# Nanobody side-chain swaps against a pentapeptide repeat protein

The target was a pentapeptide repeat-containing protein from Actinomycetota, possibly a single domain of it. Its site spanned strands and adjoining loops, with a mix of charged, small and aliphatic residues.

Target sequence: MPNPPAEATDEHFRNEDWYAADLAGARFVDCVFTDVDLTEARTSAALFENCTFHGGRFNASTHVGSAFVGCDFRRTNFFDATFEGCKLSGTEFSGCTLRPLKVIGGVWRGVSLRGANLSRLDLSGLDLRDADLSLADLTDAVLRDARLGGATVQETTLHGTDLRGAELDRVDLTVASLRGTKLDLAGAVMLAELHGADVDSV

Starting nanobody (VHH): QVQLQESGGGLVEAGGSLRLSCLGSGLSDDIFAMGWFRQAPGKEREFVASIVWSNDRTNYADSVKGRFTISRDNAKNTVYLQMSSLKPEDTAVYYCAGLDDDAPFVWGQGTQVTVSS

Predicted structure:
Amino acid sequence: MPNPPAEATDEHFRNEDWYAADLAGARFVDCVFTDVDLTEARTSAALFENCTFHGGRFNASTHVGSAFVGCDFRRTNFFDATFEGCKLSGTEFSGCTLRPLKVIGGVWRGVSLRGANLSRLDLSGLDLRDADLSLADLTDAVLRDARLGGATVQETTLHGTDLRGAELDRVDLTVASLRGTKLDLAGAVMLAELHGADVDSV
Amino acid sequence: QVQLQESGGGLVEAGGSLRLSCLGSGLSDDIFAMGWFRQAPGKEREFVASIVWSNDRTNYADSVKGRFTISRDNAKNTVYLQMSSLKPEDTAVYYCAGLDDDAPFVWGQGTQVTVSS
Repeated sequence: MPNPPAEATDEHFRNEDWYAADLAGARFVDCVFTDVDLTEARTSAALFENCTFHGGRFNASTHVGSAFVGCDFRRTNFFDATFEGCKLSGTEFSGCTLRPLKVIGGVWRGVSLRGANLSRLDLSGLDLRDADLSLADLTDAVLRDARLGGATVQETTLHGTDLRGAELDRVDLTVASLRGTKLDLAGAVMLAELHGADVDSV
Repeated sequence: QVQLQESGGGLVEAGGSLRLSCLGSGLSDDIFAMGWFRQAPGKEREFVASIVWSNDRTNYADSVKGRFTISRDNAKNTVYLQMSSLKPEDTAVYYCAGLDDDAPFVWGQGTQVTVSS
């Protein structure tokens, strides 16, 4: 019977059972969620701003046009979750389960996915500008037409990763692990120039 | 600065139709969703419908599903809410809301919809 509130500020929710809850239009600001069960929950046009999540469950949850801005997800489970057209700017994931995950568009600018296992995910068209992908595993991931300008890729695994059409401005691919990485011509030129080549200079 | 302007509200008999419009100005290329909310007297503002900018995915509150349709005109930065089979309980001030790089939500001024029985 307990339902999530429509709005909350500076509250701590502990061990709440919000299984399959409908959080349309909900607004949470500066809240902490500890072991909250959001399995199969739905958000649409919802806002989570500066919220921290400890050890909760987002399994099979669906998020459409929702914002998780400046949030901190720690040891949180997103198995089979869907994010469609969501804003995750400045949000950090640490120790989270992120596979499988369906991501359809959205603005994930400045997100931290440090050390995350993102292998085989389809992140096509996603805005990942200024993201921290250090130590992340993107093996066989698809990032076609993604915006990666300014992303950090220190020791990132890009084996078989499809980067064709990706915007790679200010991305230092020389510090990532490349094997079978798919690049278009612009990406290949950029990589050559990072290694000191002077491509097509007239 | 983002500004939203609603129009199209008015008085209508039950069973009737209205089309609301929301014109946005100052929107950045980073807009990711827009939607409609409503507030009846003495009630909290509630979600009505939303549309995701990147793929036109729509979502509706259960109370309006099948009766309301959200759509947009990308060239005009305009979002529409086509309302049909209106009921007296749809009476409310309807607000357009926008989500872009400026968090939190940006709200319009609201337009009154009144459905007489």

All structures and changes in binding described here were predicted, and none was measured. Nanobody residues were numbered sequentially along the chain, and every swap was made in the nanobody. The starting design, the first lead, could not be placed confidently on the target.

## 1. D100->W

The predicted effect of D100->W in CDR3 was negative. A small acid became a large aromatic, but neither version had a reliable pose, so no contact explained the decline.

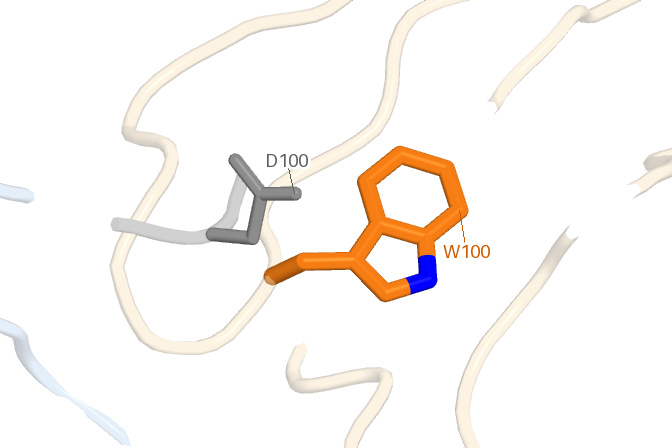
Close-up of D100->W, with the old side chain gray and the new one orange; target residues, blue in these views, are too distant to be drawn here. Dashes in these pictures mark polar contacts in a single prediction; the discussion ignores those that don't recur across predictions.

## 2. S50->Y and L99->R

Pairing S50->Y in CDR2 with L99->R in CDR3 made the nanobody less likely to bind, by the model. The swaps added bulk and a positive charge. Placement stayed uncertain, and their effects could not be separated.

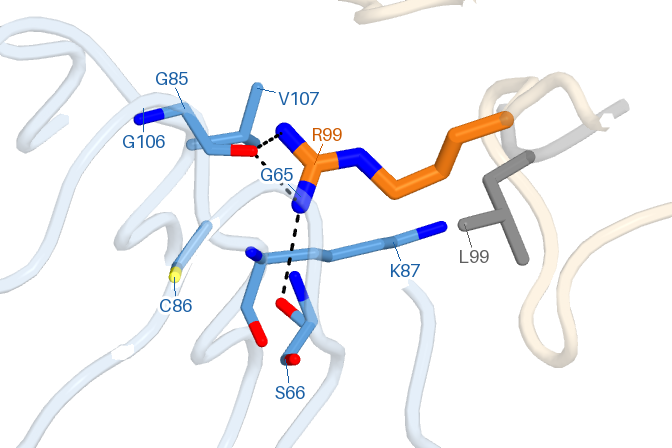
Close-up of L99->R with target residues including G65, K87 and V107.

## 3. L99->Q and F105->L

Two CDR3 swaps, L99->Q and F105->L, together had a negative predicted effect. One made a hydrophobic position polar and the other removed an aromatic ring, with no dependable contacts to interpret.

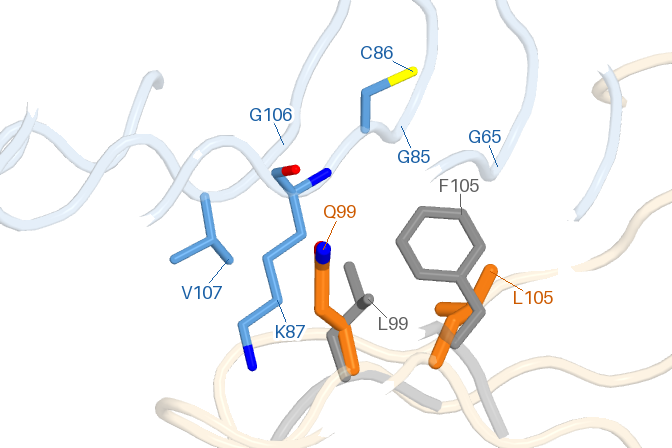
Close-up of L99->Q and F105->L with target residues including G85, K87 and V107, the old binder laid onto the new pose.

## 4. D100->Y and F105->W

With D100->Y and F105->W, both in CDR3, the model judged binding less likely. Enlarging both side chains did not settle the pose, and neither could be blamed individually.

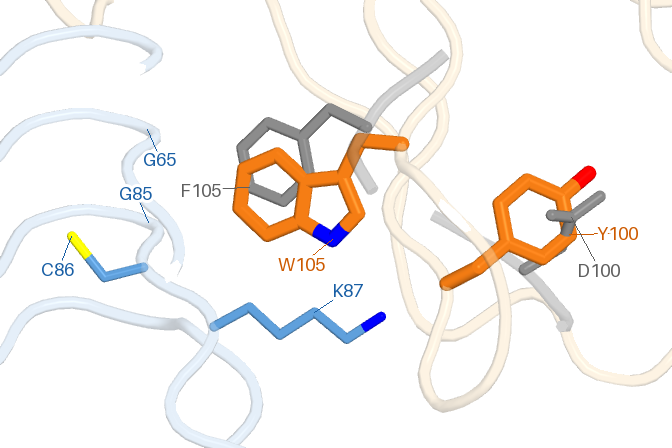
Close-up of D100->Y and F105->W with target G65, G85, C86 and K87, the old binder laid onto the new pose.

## 5. S28->V and D101->E

For S28->V in CDR1 and D101->E in CDR3, the predicted effect was negative. A hydroxyl was lost and an acid lengthened, but no trustworthy interface emerged to show which mattered.

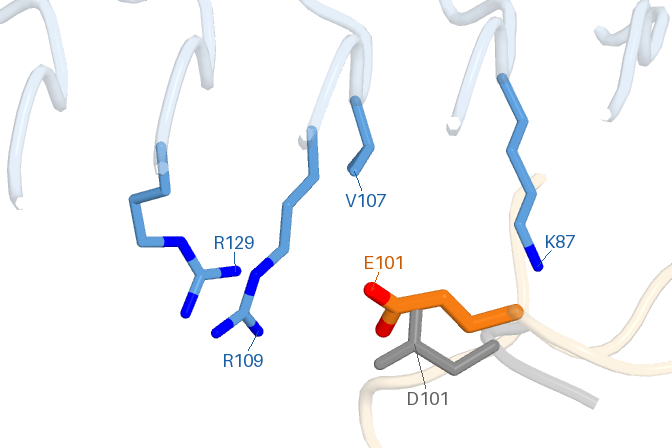
Close-up of D101->E with target K87, V107, R109 and R129.

## 6. R57->T and A103->E

The design carrying R57->T in CDR2 and A103->E in CDR3 was less likely to bind, by the model. Both swaps made the nanobody more negatively charged. Its position remained unresolved, leaving the cause unknown.

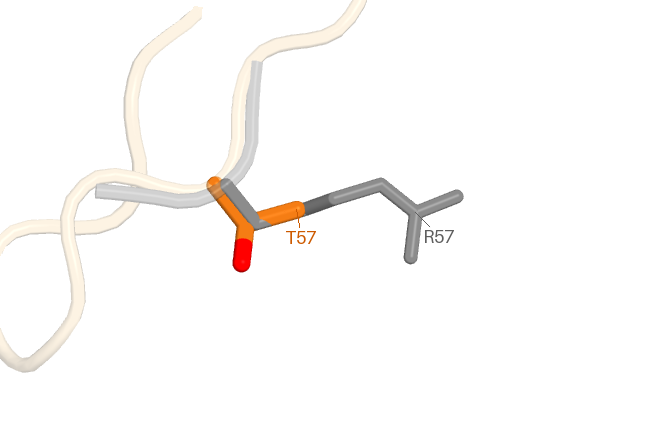
Close-up of R57->T, the old binder laid onto the new pose, with no target residue near enough to draw.

## 7. N59->F and P104->W

Combining N59->F in CDR2 with P104->W in CDR3 gave a negative predicted effect. Two aromatics replaced an amide and a backbone-restraining proline, without yielding a credible pose.

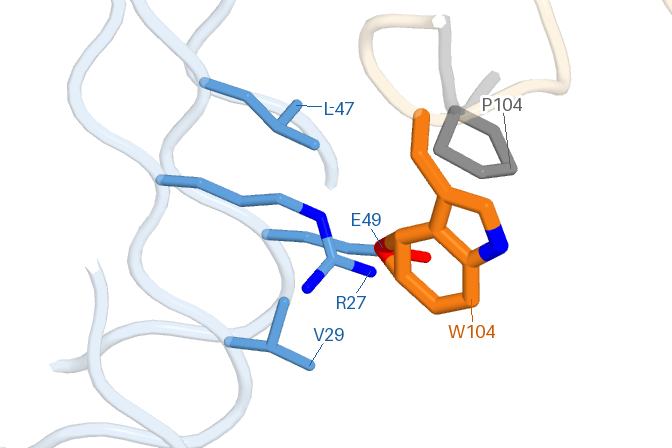
Close-up of P104->W with target R27, V29, L47 and E49.

## 8. S50->N and L99->S

S50->N in CDR2 and L99->S in CDR3 lowered the modelled likelihood of binding. These small polar side chains gave no firm contacts to explain the result, and the starting design remained the current lead.

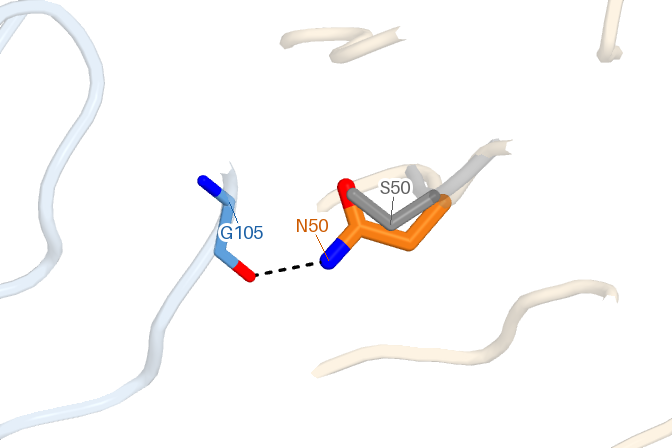
Close-up of S50->N with target G105, the old binder laid onto the new pose.

## 9. N59->D and D100->G

The predicted effect of N59->D in CDR2 and D100->G in CDR3 was positive, and this design became the current lead. A confident pose appeared, in which D59 formed a salt bridge with target R42 and G100 made a backbone hydrogen bond to target K87.

Aspartate resembles asparagine in shape but carries a charge that complements arginine. Glycine may have let CDR3 approach the target more easily, although this design could not divide the credit.

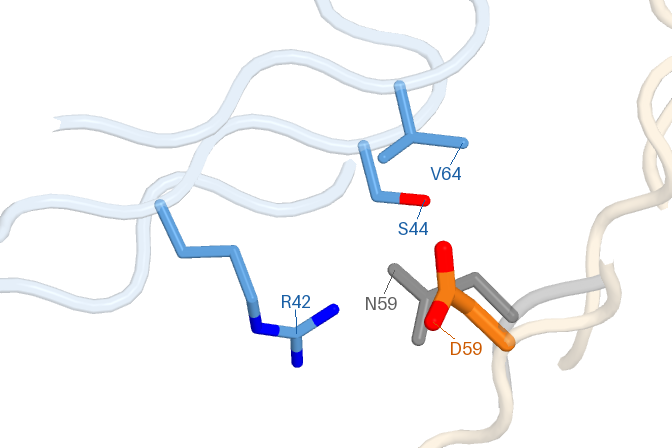
Close-up of N59->D with target R42, S44 and V64.

## 10. D59->N

Reversing one swap with D59->N, while keeping G100, had a negative predicted effect. The salt bridge to target R42 was lost along with the confident pose. Because the side chains are nearly the same size, the charge was probably what counted. G100 did not hold the pose without it, and D59 was retained.

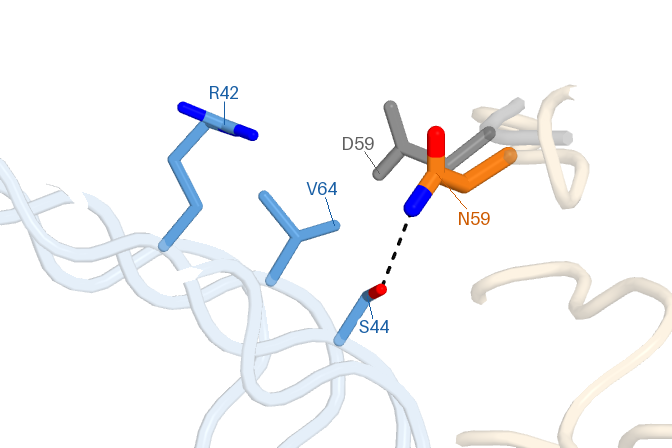
Close-up of D59->N with target R42, S44 and V64.

## 11. F105->W

F105->W in CDR3 made the nanobody more likely to bind, by the model, and was carried forward. Phenylalanine had rested against target A45; tryptophan kept that contact and also reached target R27. Its broader ring plausibly covered more surface beside the arginine. The same swap had been part of the unfavorable design 4, but there it accompanied Y100 and lacked D59.

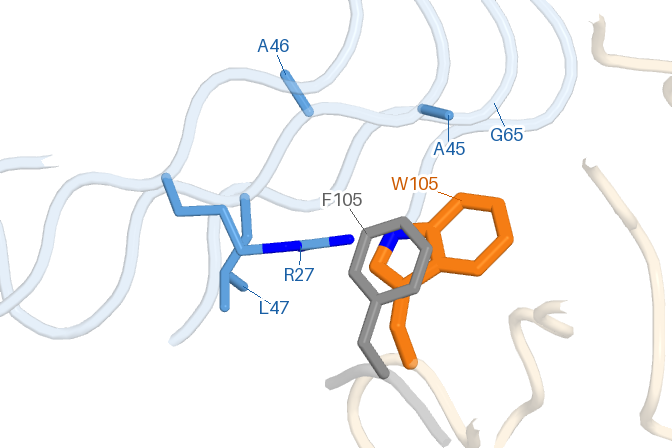
Close-up of F105->W with target residues including R27, A45 and L47.

## 12. R57->T

On its own, R57->T in CDR2 had a strongly negative predicted effect. In the current lead, R57 lay against target V64 and E84 and formed a salt bridge with E84. With threonine, the pose became unreliable. This short, neutral side chain presumably supplied neither the reach nor the charge of arginine.

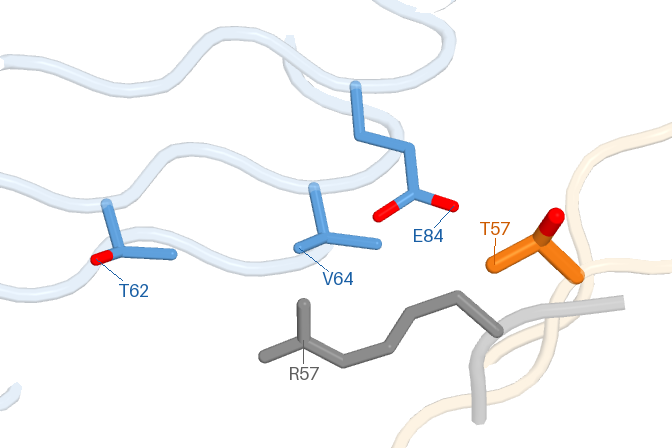
Close-up of R57->T with target T62, V64 and E84.

## 13. A33->S and D59->N

A33->S in CDR1 together with D59->N left the design far less likely to bind, by the model. A33 had only grazed target G65. D59, besides pairing with target R42, by then packed against target S44 and hydrogen-bonded to it. The variant had no dependable pose. Losing the acid was the likelier cause, given design 10, though a contribution from serine could not be excluded.

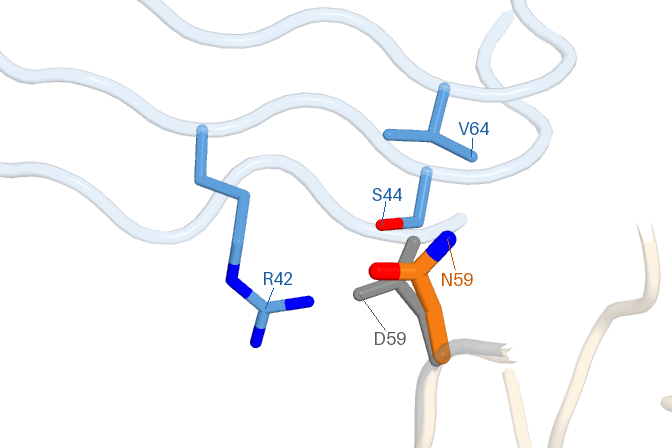
Close-up of D59->N with target R42, S44 and V64, the variant laid onto the earlier design's pose.

## 14. D59->N

Applied alone to the current lead, which contained W105, D59->N produced a large negative predicted effect. The contacts with target R42 and S44 gave way to an uncertain placement. A large loss therefore did not require A33->S, and W105 did not compensate for the missing charge.

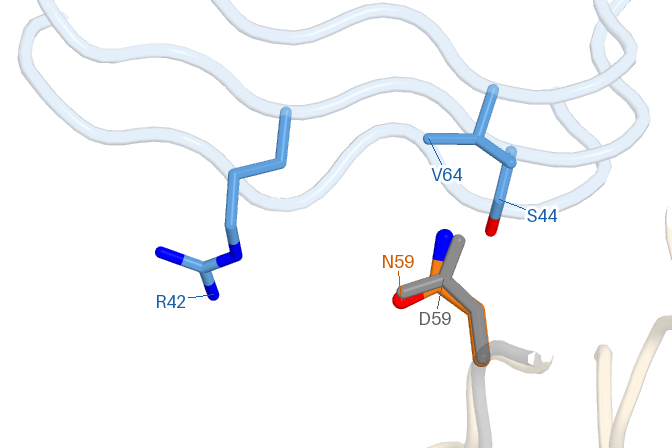
Close-up of D59->N with target R42, S44 and V64.

## 15. G100->F

For G100->F in CDR3, the predicted effect was negative. The backbone hydrogen bond to target K87 persisted and the ring gained no contact, so the contacts did not explain the decline. The loop may favor glycine's flexibility or small size, which would also fit the tryptophan and tyrosine tried here earlier.

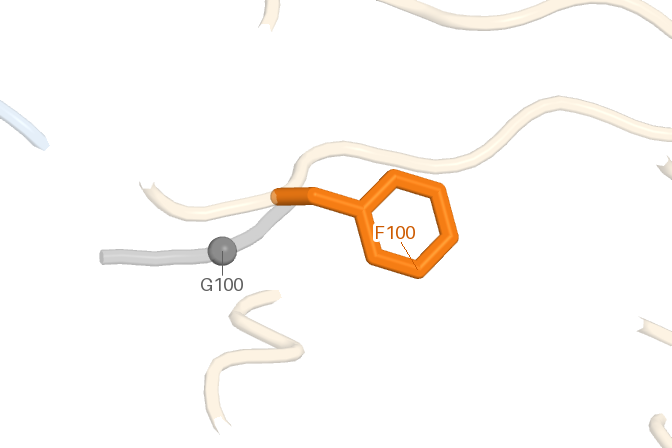
Close-up of G100->F, with no target residue near enough to draw.

## 16. R57->Y

With R57->Y in CDR2, binding was much less likely, by the model. Arginine's packing on target V64 and E84 and its salt bridge were lost, and no reliable pose replaced them. Since both a small and a large neutral side chain fared badly, positive charge near E84 appeared to matter more than bulk. The current lead kept R57.

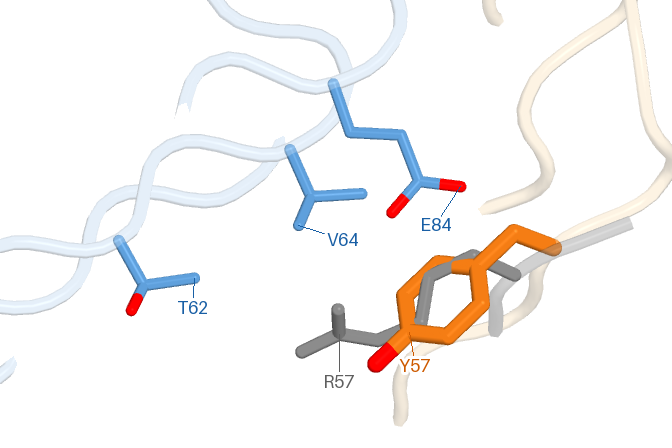
Close-up of R57->Y with target T62, V64 and E84.

## 17. F32->I and S54->F

F32->I in CDR1 and S54->F in CDR2 had a strongly positive predicted effect, and both were kept. F32 had contacted target G85, C86, K87 and V107, whereas the smaller isoleucine retained only K87 and V107. S54 had just brushed target G85 and I104, whereas phenylalanine packed against target I104 and G105.

The new ring plausibly suited an aliphatic side chain next to a glycine, which leaves its backbone accessible. Isoleucine may have fitted its space more comfortably. Neither swap was tested alone, so the gain belonged to the pair.

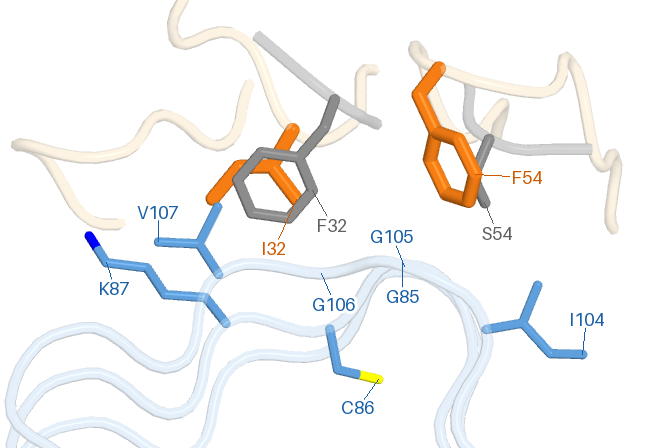
Close-up of F32->I and S54->F with target residues including K87, I104, G105 and V107.

## The best design and the target's preferences

Design 17 was the best overall, with a confident interface and far better predicted binding than the start. It carried F32->I, S54->F, N59->D, D100->G and F105->W.

Final nanobody: QVQLQESGGGLVEAGGSLRLSCLGSGLSDDIIAMGWFRQAPGKEREFVASIVWFNDRTDYADSVKGRFTISRDNAKNTVYLQMSSLKPEDTAVYYCAGLGDDAPWVWGQGTQVTVSS

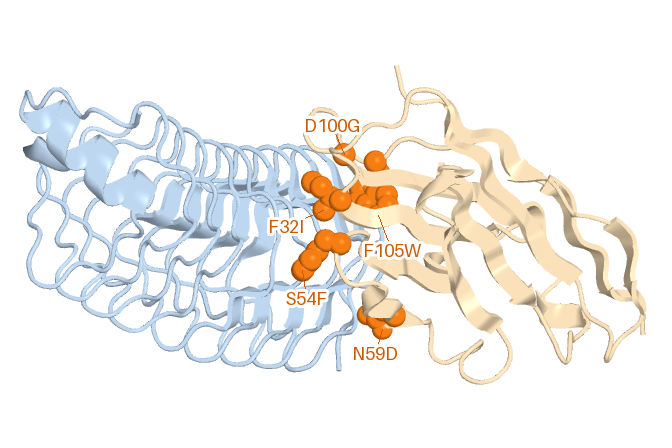
The whole final complex, with the target pale blue, the binder pale orange and side chains that differ from the start as orange spheres.

The predictions favored, above all, two complementary charges in CDR2: an acid at 59 facing target R42 and S44, and arginine at 57 facing target E84, to which nanobody N55 also hydrogen-bonded. In CDR3 they favored glycine at 100. Nanobody residues 100, 101 and 103 made backbone hydrogen bonds with target K87, and D101 formed salt bridges with target R109 and R129, though its contribution was never isolated.

Around these polar contacts, the model preferred hydrophobic packing: I32 on target K87 and V107 together with F54 on target I104 and G105, and tryptophan at 105 on target A45. In the final pose, target R27 was contacted by framework W107 rather than W105. Framework F37 and F47 also packed around target A45, and nanobody L99 lay against target A67 and K87.

The predictions argued against neutral replacements at 57 or 59 and aromatic side chains at 100. Two like-charge pairs remained, nanobody D62 near target D22 and nanobody D101 near target D127, and whether relieving them would help was untested.